# Fitting a minibinder to a bacterial glycosylhydrolase

The surface this binder covers has two parts: an exposed β-strand, and a neighboring patch of helices and loops where leucines and a tyrosine lie among charged side chains. It belongs to a family 1 glycosylhydrolase from Bacilli, and the sequence used may be just one domain of the enzyme.

Target sequence: VTLHHFDTPKRLFDQGDFLNRETIEAFVSYAIFCFHEFKEVKVWSTFNEIYPVATNQYLLGVFPPGIKYDFTKIVACLHNMMVAHARVVNYFKENELPGEIGVVHSLETKYAATDAPEDKHAAFLDDALSIRFLLDATYLGYYSTETLTALDEICEANQASYHFPEEDFVELKKASTRNDYLGINHYQCHFVN

Starting binder, 63 residues: MKEFELKNKPYTDSEDLVEKLIELAHEFNKLSDELFKKEEADKVTLIVRRKPDGFEAEMKLEF

In silico complex, binder last:
Amino acid sequence: VTLHHFDTPKRLFDQGDFLNRETIEAFVSYAIFCFHEFKEVKVWSTFNEIYPVATNQYLLGVFPPGIKYDFTKIVACLHNMMVAHARVVNYFKENELPGEIGVVHSLETKYAATDAPEDKHAAFLDDALSIRFLLDATYLGYYSTETLTALDEICEANQASYHFPEEDFVELKKASTRNDYLGINHYQCHFVN
Amino acid sequence: MKEFELKNKPYTDSEDLVEKLIELAHEFNKLSDELFKKEEADKVTLIVRRKPDGFEAEMKLEF
């Protein structure tokens, strides 16, 4: 059972998306309710495809609130969803709930448009934001030097910034060894200009 | 669930695991693209399970 999918009941998250720290608390409370209400469920997933959620809200603007090219909000949203995941996994494991819990990511390769160094570098930065960032949060519980260097470069180029509260890494670190599985979804490949 | 396994891959620490998962994600995308060209699936999911000294993976195809 997936706790957060695109079709998750809107009312639960209407007061804010994962840009809002209060949404983390709401998600944790919702997860706890589900674990105790649906005891027959043995395989849980916290999120389905964190990266598309953030980008559809703050890069492409096709989901509410419809903001485009806001990398400050993209990075914050991704981080907060991973913190929410970590807190739920930690609750699940610390309370010894039966079954398994994991997360499903959309980790899609973006190919450089040409062999030119600037195009290869753009692909590297996209990979860092869409793949490294999420896998670091999932399996390290902190962001590697490679990830932070890429985030700094992305933010400088887009007049954006990020700030990660130190307390979040307590939860992320604990959860980093507690994931029962990782799901990786892939759909038909297509080029995006 | 259709069974397609990638080789169990060893890792030395969590940073090495993440690097190998990044490589796996790219390899998986490539393999999945071939399945799409053959029209054998519309969506593919790779399930990765961590082991003490390596990881295992299996594919699930959806039509």
């Amino acid at each position: 059972v997936t706790l957060h999918h695109f079709d998750t009941p809107k009312r639960l998250f209407d007061q804010g998306d994962f840009l809002n720290r209060e949404t983390i608390e709401a998600f944790v409370s919702y997860a706890i309710f589900c674990f105790h209400e649906f005891k027959e469920v043995k395989v849980w997933s916290t999120f389905n495809e964190i990266y598309p959620v953030a980008t559809n809200q703050y890069l492409l603007g096709v989901f509410p609130p419809g903001i485009k090219y806001d990398f400050t909000k993209i990075v914050a949203c991704l981080h907060n969803m991973m913190v929410a995941h970590a807190r739920v996994v930690n609750y699940f494991k610390e309370n010894e709930l039966p079954g398994e819990i994991g997360v499903v990511h959309s980790l899609e390769t973006k190919y450089a448009a040409t062999d030119a160094p600037e195009d290869k570098h753009a692909a590297f930065l996209d990979d860092a934001l869409s793949i490294r960032f999420l896998l670091d949060a999932t399996y390290l519980g902190y962001y590697s030097t490679e990830t932070l260097t890429a985030l700094d470069e992305i933010c400088e180029a887009n007049q954006a910034s990020y700030h990660f509260p130190e307390e979040d890494f307590v939860e992320l670190k604990k959860a980093s060894t507690r994931n029962d599985y990782l799901g990786i979804n892939h759909y038909q490949c297509h080029f995006v200009n | 669930m259709k069974e397609f396994e990638l080789k169990n891959k060893p890792y030395t620490d969590s940073e090495d695991l993440v690097e190998k998962l990044i490589e796996l994600a790219h390899e998986f995308n490539k393999l999945s693209d071939e399945l799409f060209k053959k029209e054998e699936a519309d969506k593919v999911t790779l399930i990765v399970r961590r082991k003490p000294d390596g990881f295992e993976a299996e594919m699930k195809l959806e039509f």

The binder lays its first helix across the patch and pairs its second strand with the target's strand, backbone to backbone. All structures and binding outcomes here come from computational prediction, not from measurement. A script chooses the substitutions, and each variant is built on, and compared with, the best design so far.

1. Leu21→Ala with Arg49→Trp comes out far behind in the prediction. On the binder's helix, Leu21 rests against the target's Tyr139, whereas alanine only grazes Leu135. On the strand, tryptophan packs against the target's Val43, Glu100 and Tyr181, but cannot keep arginine's salt bridge to Glu100. Losing that charge pair may be costly, though the two substitutions cannot be judged separately.

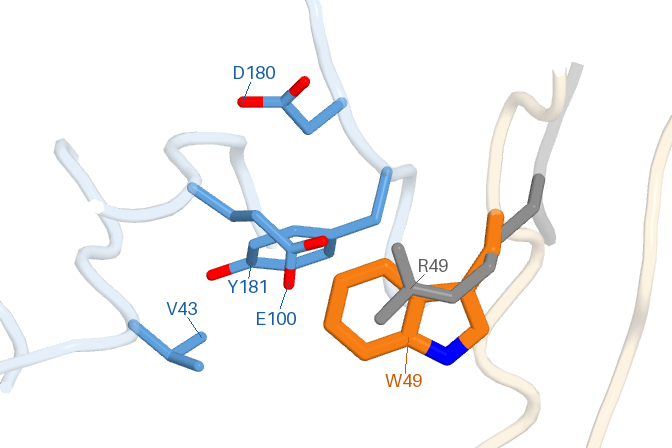
Arg49→Trp beside the target's Val43, Glu100, Asp180 and Tyr181, with the old side chain in gray, the new one in orange and target residues in blue. These views use one predicted model apiece and draw its polar contacts as dashes; only those that persist from model to model count as bonds in the text.

2. Ala25→Asp and Phe36→Leu leave predicted binding about the same. Both helix positions keep their target partners: Leu107 for residue 25, and His186, Tyr187 and Gln188 for residue 36, which suggests an aromatic ring is optional there. The binder's His26 loses its hydrogen bonds to the target's Thr109 and Asp127 at no clear net cost. The starting design stays.

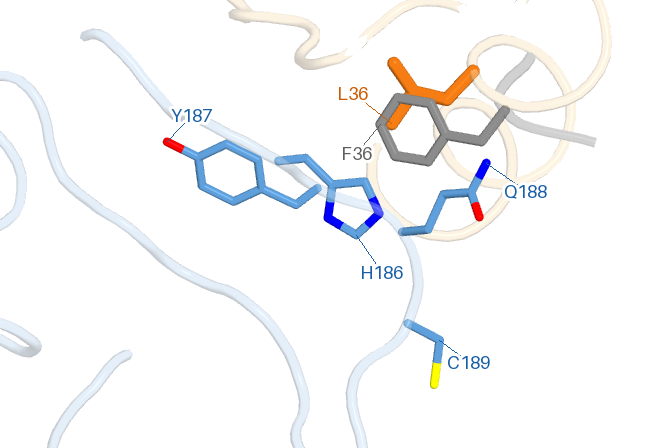
Phe36→Leu near the target's His186, Tyr187, Gln188 and Cys189.

3. With Ala25→Gln and Leu46→Val, the calculation shows no real preference. Glutamine reaches further than alanine, hydrogen bonding to the backbone of the target's Leu107 and packing on Ile131. On the strand, the shorter valine keeps the backbone pairing with the target's Ile184 but no longer packs against it. A gain and a loss may be canceling, and neither substitution is kept.

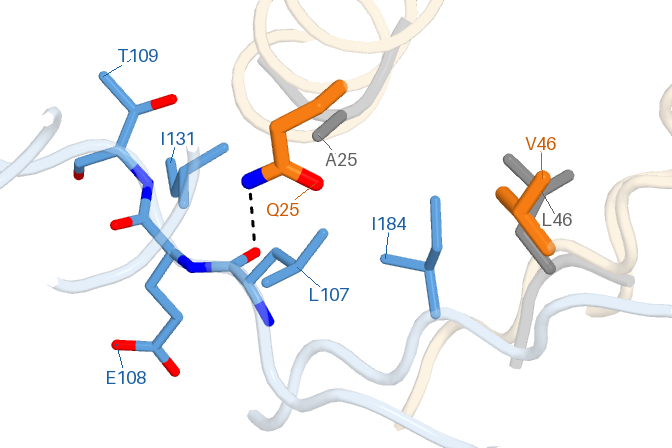
Ala25→Gln and Leu46→Val with the target's Leu107, Thr109, Ile131 and Ile184.

4. Tyr11→Phe plus Asp33→Glu comes out level in the prediction. Binder residue 11 sits in a loop and has no lasting contact with the target in either form. On the helix, glutamate hydrogen bonds to the target's His186 just as aspartate does, so either length of acid seems to fit.

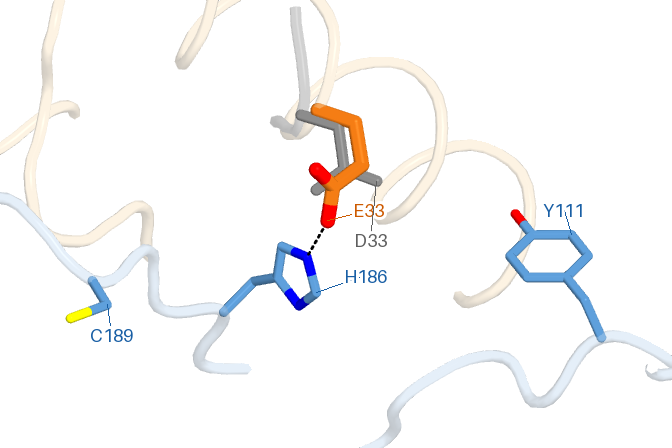
Asp33→Glu near the target's Tyr111, His186 and Cys189.

5. Predicted binding is weaker with Val18→Leu and Asn29→Thr. Leucine keeps valine's contacts with the target's Leu135 and Leu140 and adds Asp136. Asn29 hydrogen bonds to the target's His186 and the backbone of Leu107 and Thr109; threonine retains a hydrogen bond only to Thr109, while packing on Leu107 and His186. The binder's Ala25 and His26 also lose contacts with that loop. A short, branched residue may suit position 29 poorly, but Leu18 could share the blame.

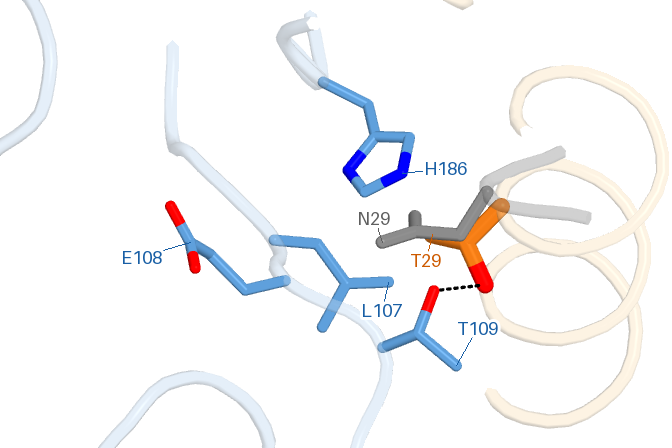
Asn29→Thr beside the target's Leu107, Glu108, Thr109 and His186.

6. Leu17→Phe with Ile22→Leu is about as likely to bind as the starting design, by the model. Phenylalanine takes over leucine's place against the target's Tyr139. Residue 22, which packed only on the target's Arg132, now also meets Ile131 and Leu135. Hydrogen bonds from the binder's His26 and Arg50 disappear, perhaps offsetting the extra packing, and the pair is set aside.

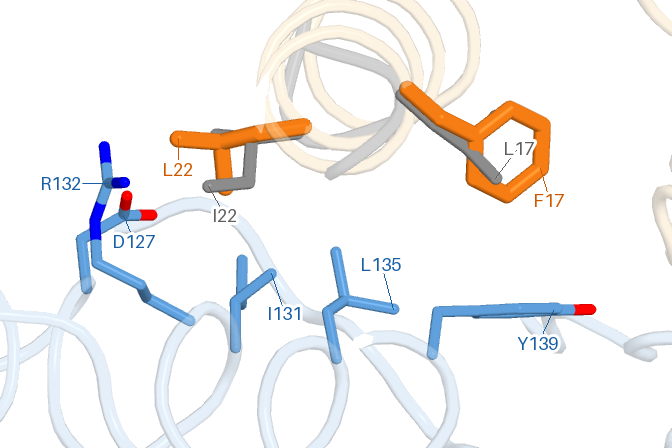
Ile22→Leu and Leu17→Phe with the target's Ile131, Arg132, Leu135 and Tyr139.

7. Glu15→Pro together with Leu21→Val is strongly disfavored by the calculation. Glu15, near the start of the binder's helix, packs on the target's Leu140 and hydrogen bonds to Tyr142; proline does neither. Valine still touches Tyr139 and adds Leu135, while further along the helix Ala25 and His26 lose contacts. The lost anchor at position 15 is a plausible cause, though it is not tested alone.

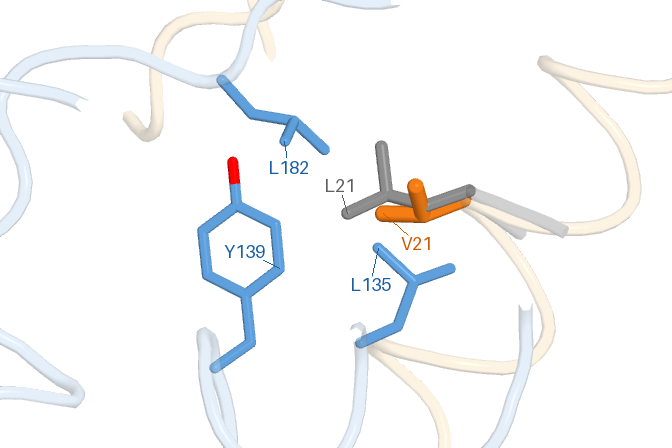
Leu21→Val among the target's Leu135, Tyr139 and Leu182.

8. Val44→Thr and Arg50→Lys make little difference to predicted binding. Binder residue 44 pairs with the target's His186 through its backbone, which threonine, another β-branched residue suited to strands, does equally well. Lysine drops arginine's hydrogen bond to the backbone of the target's Ser176, apparently a dispensable link. The starting design remains the best so far.

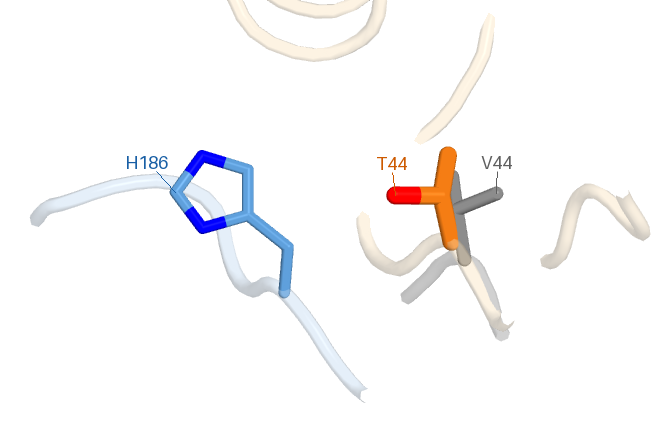
Val44→Thr next to the target's His186.

9. Leu17→Phe combined with Asn29→Arg comes out ahead in the prediction. Phe17 again lies on the target's Tyr139. Arginine gives up asparagine's hydrogen bonds and instead packs its long side chain along the target's Leu107, Thr109, Tyr111 and His186. The binder's Phe28 gains contact with Leu107, and its Asp33 a hydrogen bond to Tyr111. Since Phe17 brought no gain in variant 6, Arg29 is the likelier contributor, but neither is isolated. Both are carried forward.

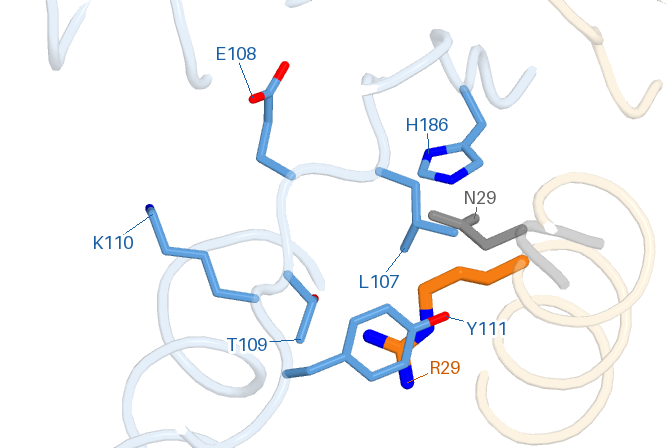
Asn29→Arg with the target's Leu107, Thr109, Tyr111 and His186.

10. The calculation rates Lys43→Val with Arg50→Lys on a par with the new best design. On the binder's strand, valine keeps lysine's contact with the target's Tyr187 but no longer reaches Asn185. Lys50 packs on the target's Tyr139, which arginine only brushes. These small trades seem to balance, and neither is adopted.

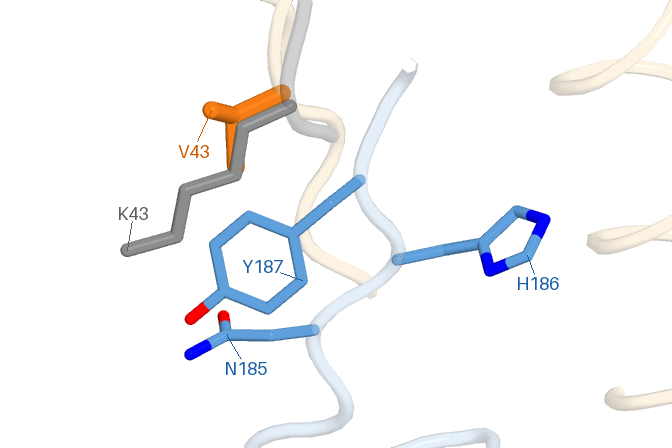
Lys43→Val near the target's Asn185, His186 and Tyr187.

11. Phe17→Gln with Lys43→Tyr is less likely to bind, by the model. Tyrosine preserves lysine's packing on the target's Asn185 and Tyr187. Glutamine exchanges packing against Tyr139 for a hydrogen bond to its backbone, and the binder's His26 and Asp33 lose their bonds to the target's Asp127 and Tyr111. Position 17 may need a hydrophobic side chain, although an effect of Tyr43 cannot be excluded.

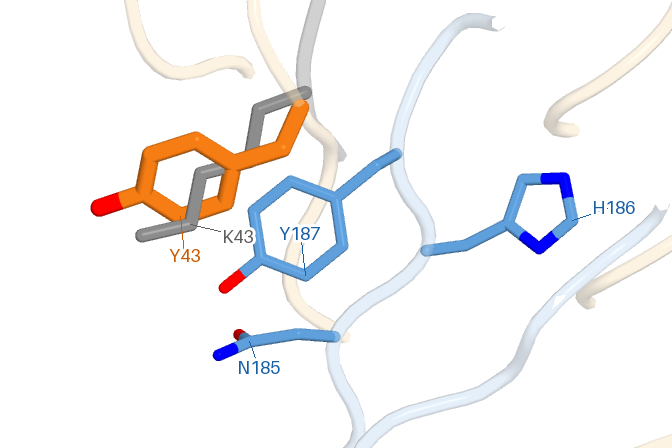
Lys43→Tyr against the target's Asn185, His186 and Tyr187.

12. Predicted binding is stronger with Leu21→Val and Val44→Thr. Leu21 packs on the target's Leu135, Tyr139 and Leu182, while valine only skims the two leucines. Thr44 keeps the backbone pairing with His186. The binder's Ile22 and Val48 now pack on the target's Leu135 and Leu182 respectively, so the smaller residue may let its neighbors settle closer. Each substitution appeared earlier with a different partner and no gain, so the credit goes to the pair, which joins Phe17 and Arg29 in the best design so far.

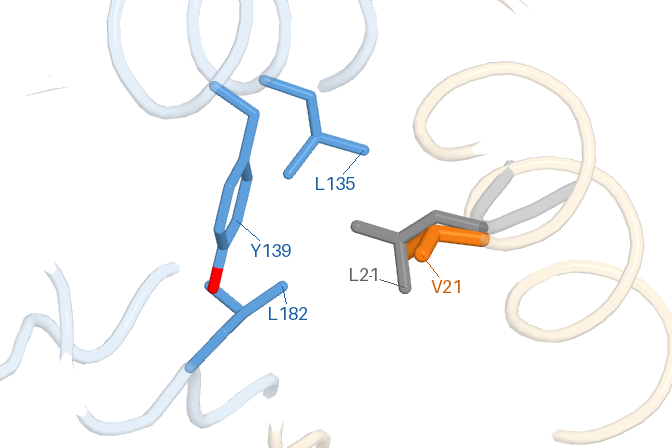
Leu21→Val facing the target's Leu135, Tyr139 and Leu182.

13. Asp42→Gln and Gly54→Glu are neither favored nor disfavored by the calculation. Residue 42 bonds to the target's Gln188 backbone to backbone, an interaction that survives the change of side chain. Residue 54, on the binder's third strand, stays out of steady contact either way.

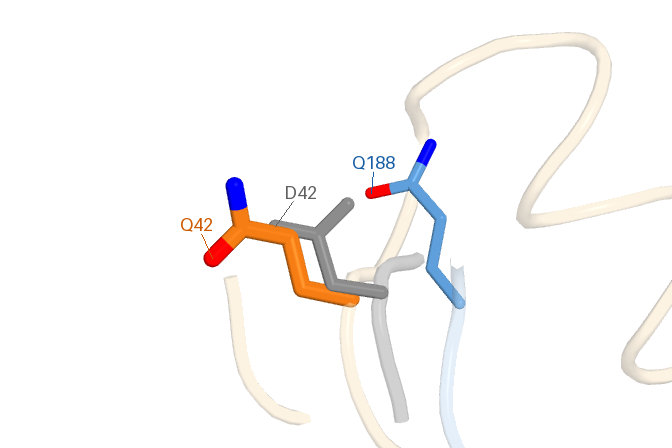
Asp42→Gln beside the target's Gln188.

14. For Ser14→Asp with Asp42→Gln, predicted binding is essentially unchanged. Binder residue 14 only brushes the target's Tyr139 and Leu140, and aspartate comes near Lys173 without forming a salt bridge. Gln42 again preserves the pairing with the target's Gln188. The design from variant 12 stands.

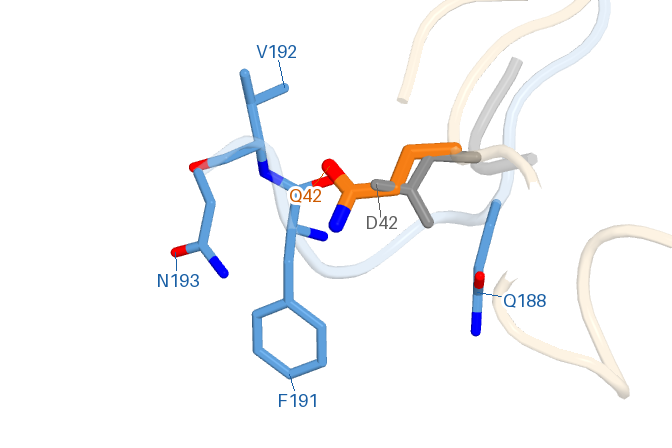
Asp42→Gln with the target's Gln188, Phe191, Val192 and Asn193.

15. Phe17→His with Arg50→Lys falls behind in the prediction. Both new residues pack on the target's Tyr139, as the old ones do, but the binder's Phe28 and Val48 lose their packing on the target's Leu107 and Leu182. Lys50 was tolerated in variants 8 and 10, so suspicion falls on histidine, whose ring is more polar than phenylalanine's.

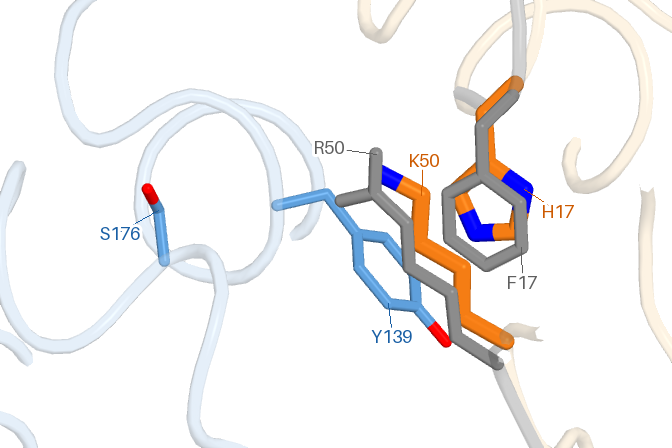
Arg50→Lys and Phe17→His near the target's Tyr139 and Ser176.

The best design overall is variant 12, carrying Leu17→Phe, Leu21→Val, Asn29→Arg and Val44→Thr. It comes out ahead of the starting design in the prediction, and its interface is modelled with confidence.

Final sequence: MKEFELKNKPYTDSEDFVEKVIELAHEFRKLSDELFKKEEADKTTLIVRRKPDGFEAEMKLEF

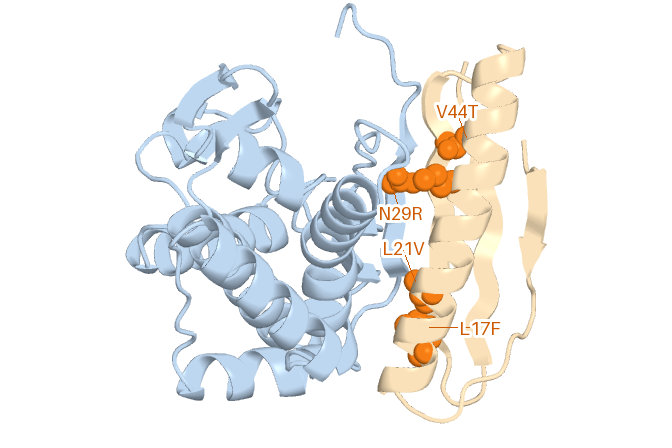
The final complex, with the target in pale blue, the binder in pale orange and the side chains that differ from the start as orange spheres.

So what does this target want? The predictions favor a binder strand whose residues 42, 44, 46 and 48 pair with the backbone of the target's Gln188, His186, Ile184 and Leu182, with some freedom in the side chains at 42, 44 and 46. On the helix, they favor hydrophobic residues at 17, 18 and 22 over the target's Tyr139, Leu140 and Leu135, and valine at 21 when Thr44 accompanies it. Further along, the favored design has a long arginine at 29 against the target's Leu107, Thr109 and His186, an acid at 33 for His186, and a large hydrophobic residue at 36 beside Tyr187.

It also keeps the binder's Glu15 on the target's Tyr142, and the salt bridges from binder Glu19 and Arg49 to target Arg132 and Glu100. The calculation argues against polar residues at 17, proline at 15, Leu18 with Thr29, and Ala21 with Trp49, bearing in mind that every substitution here was judged as part of a pair.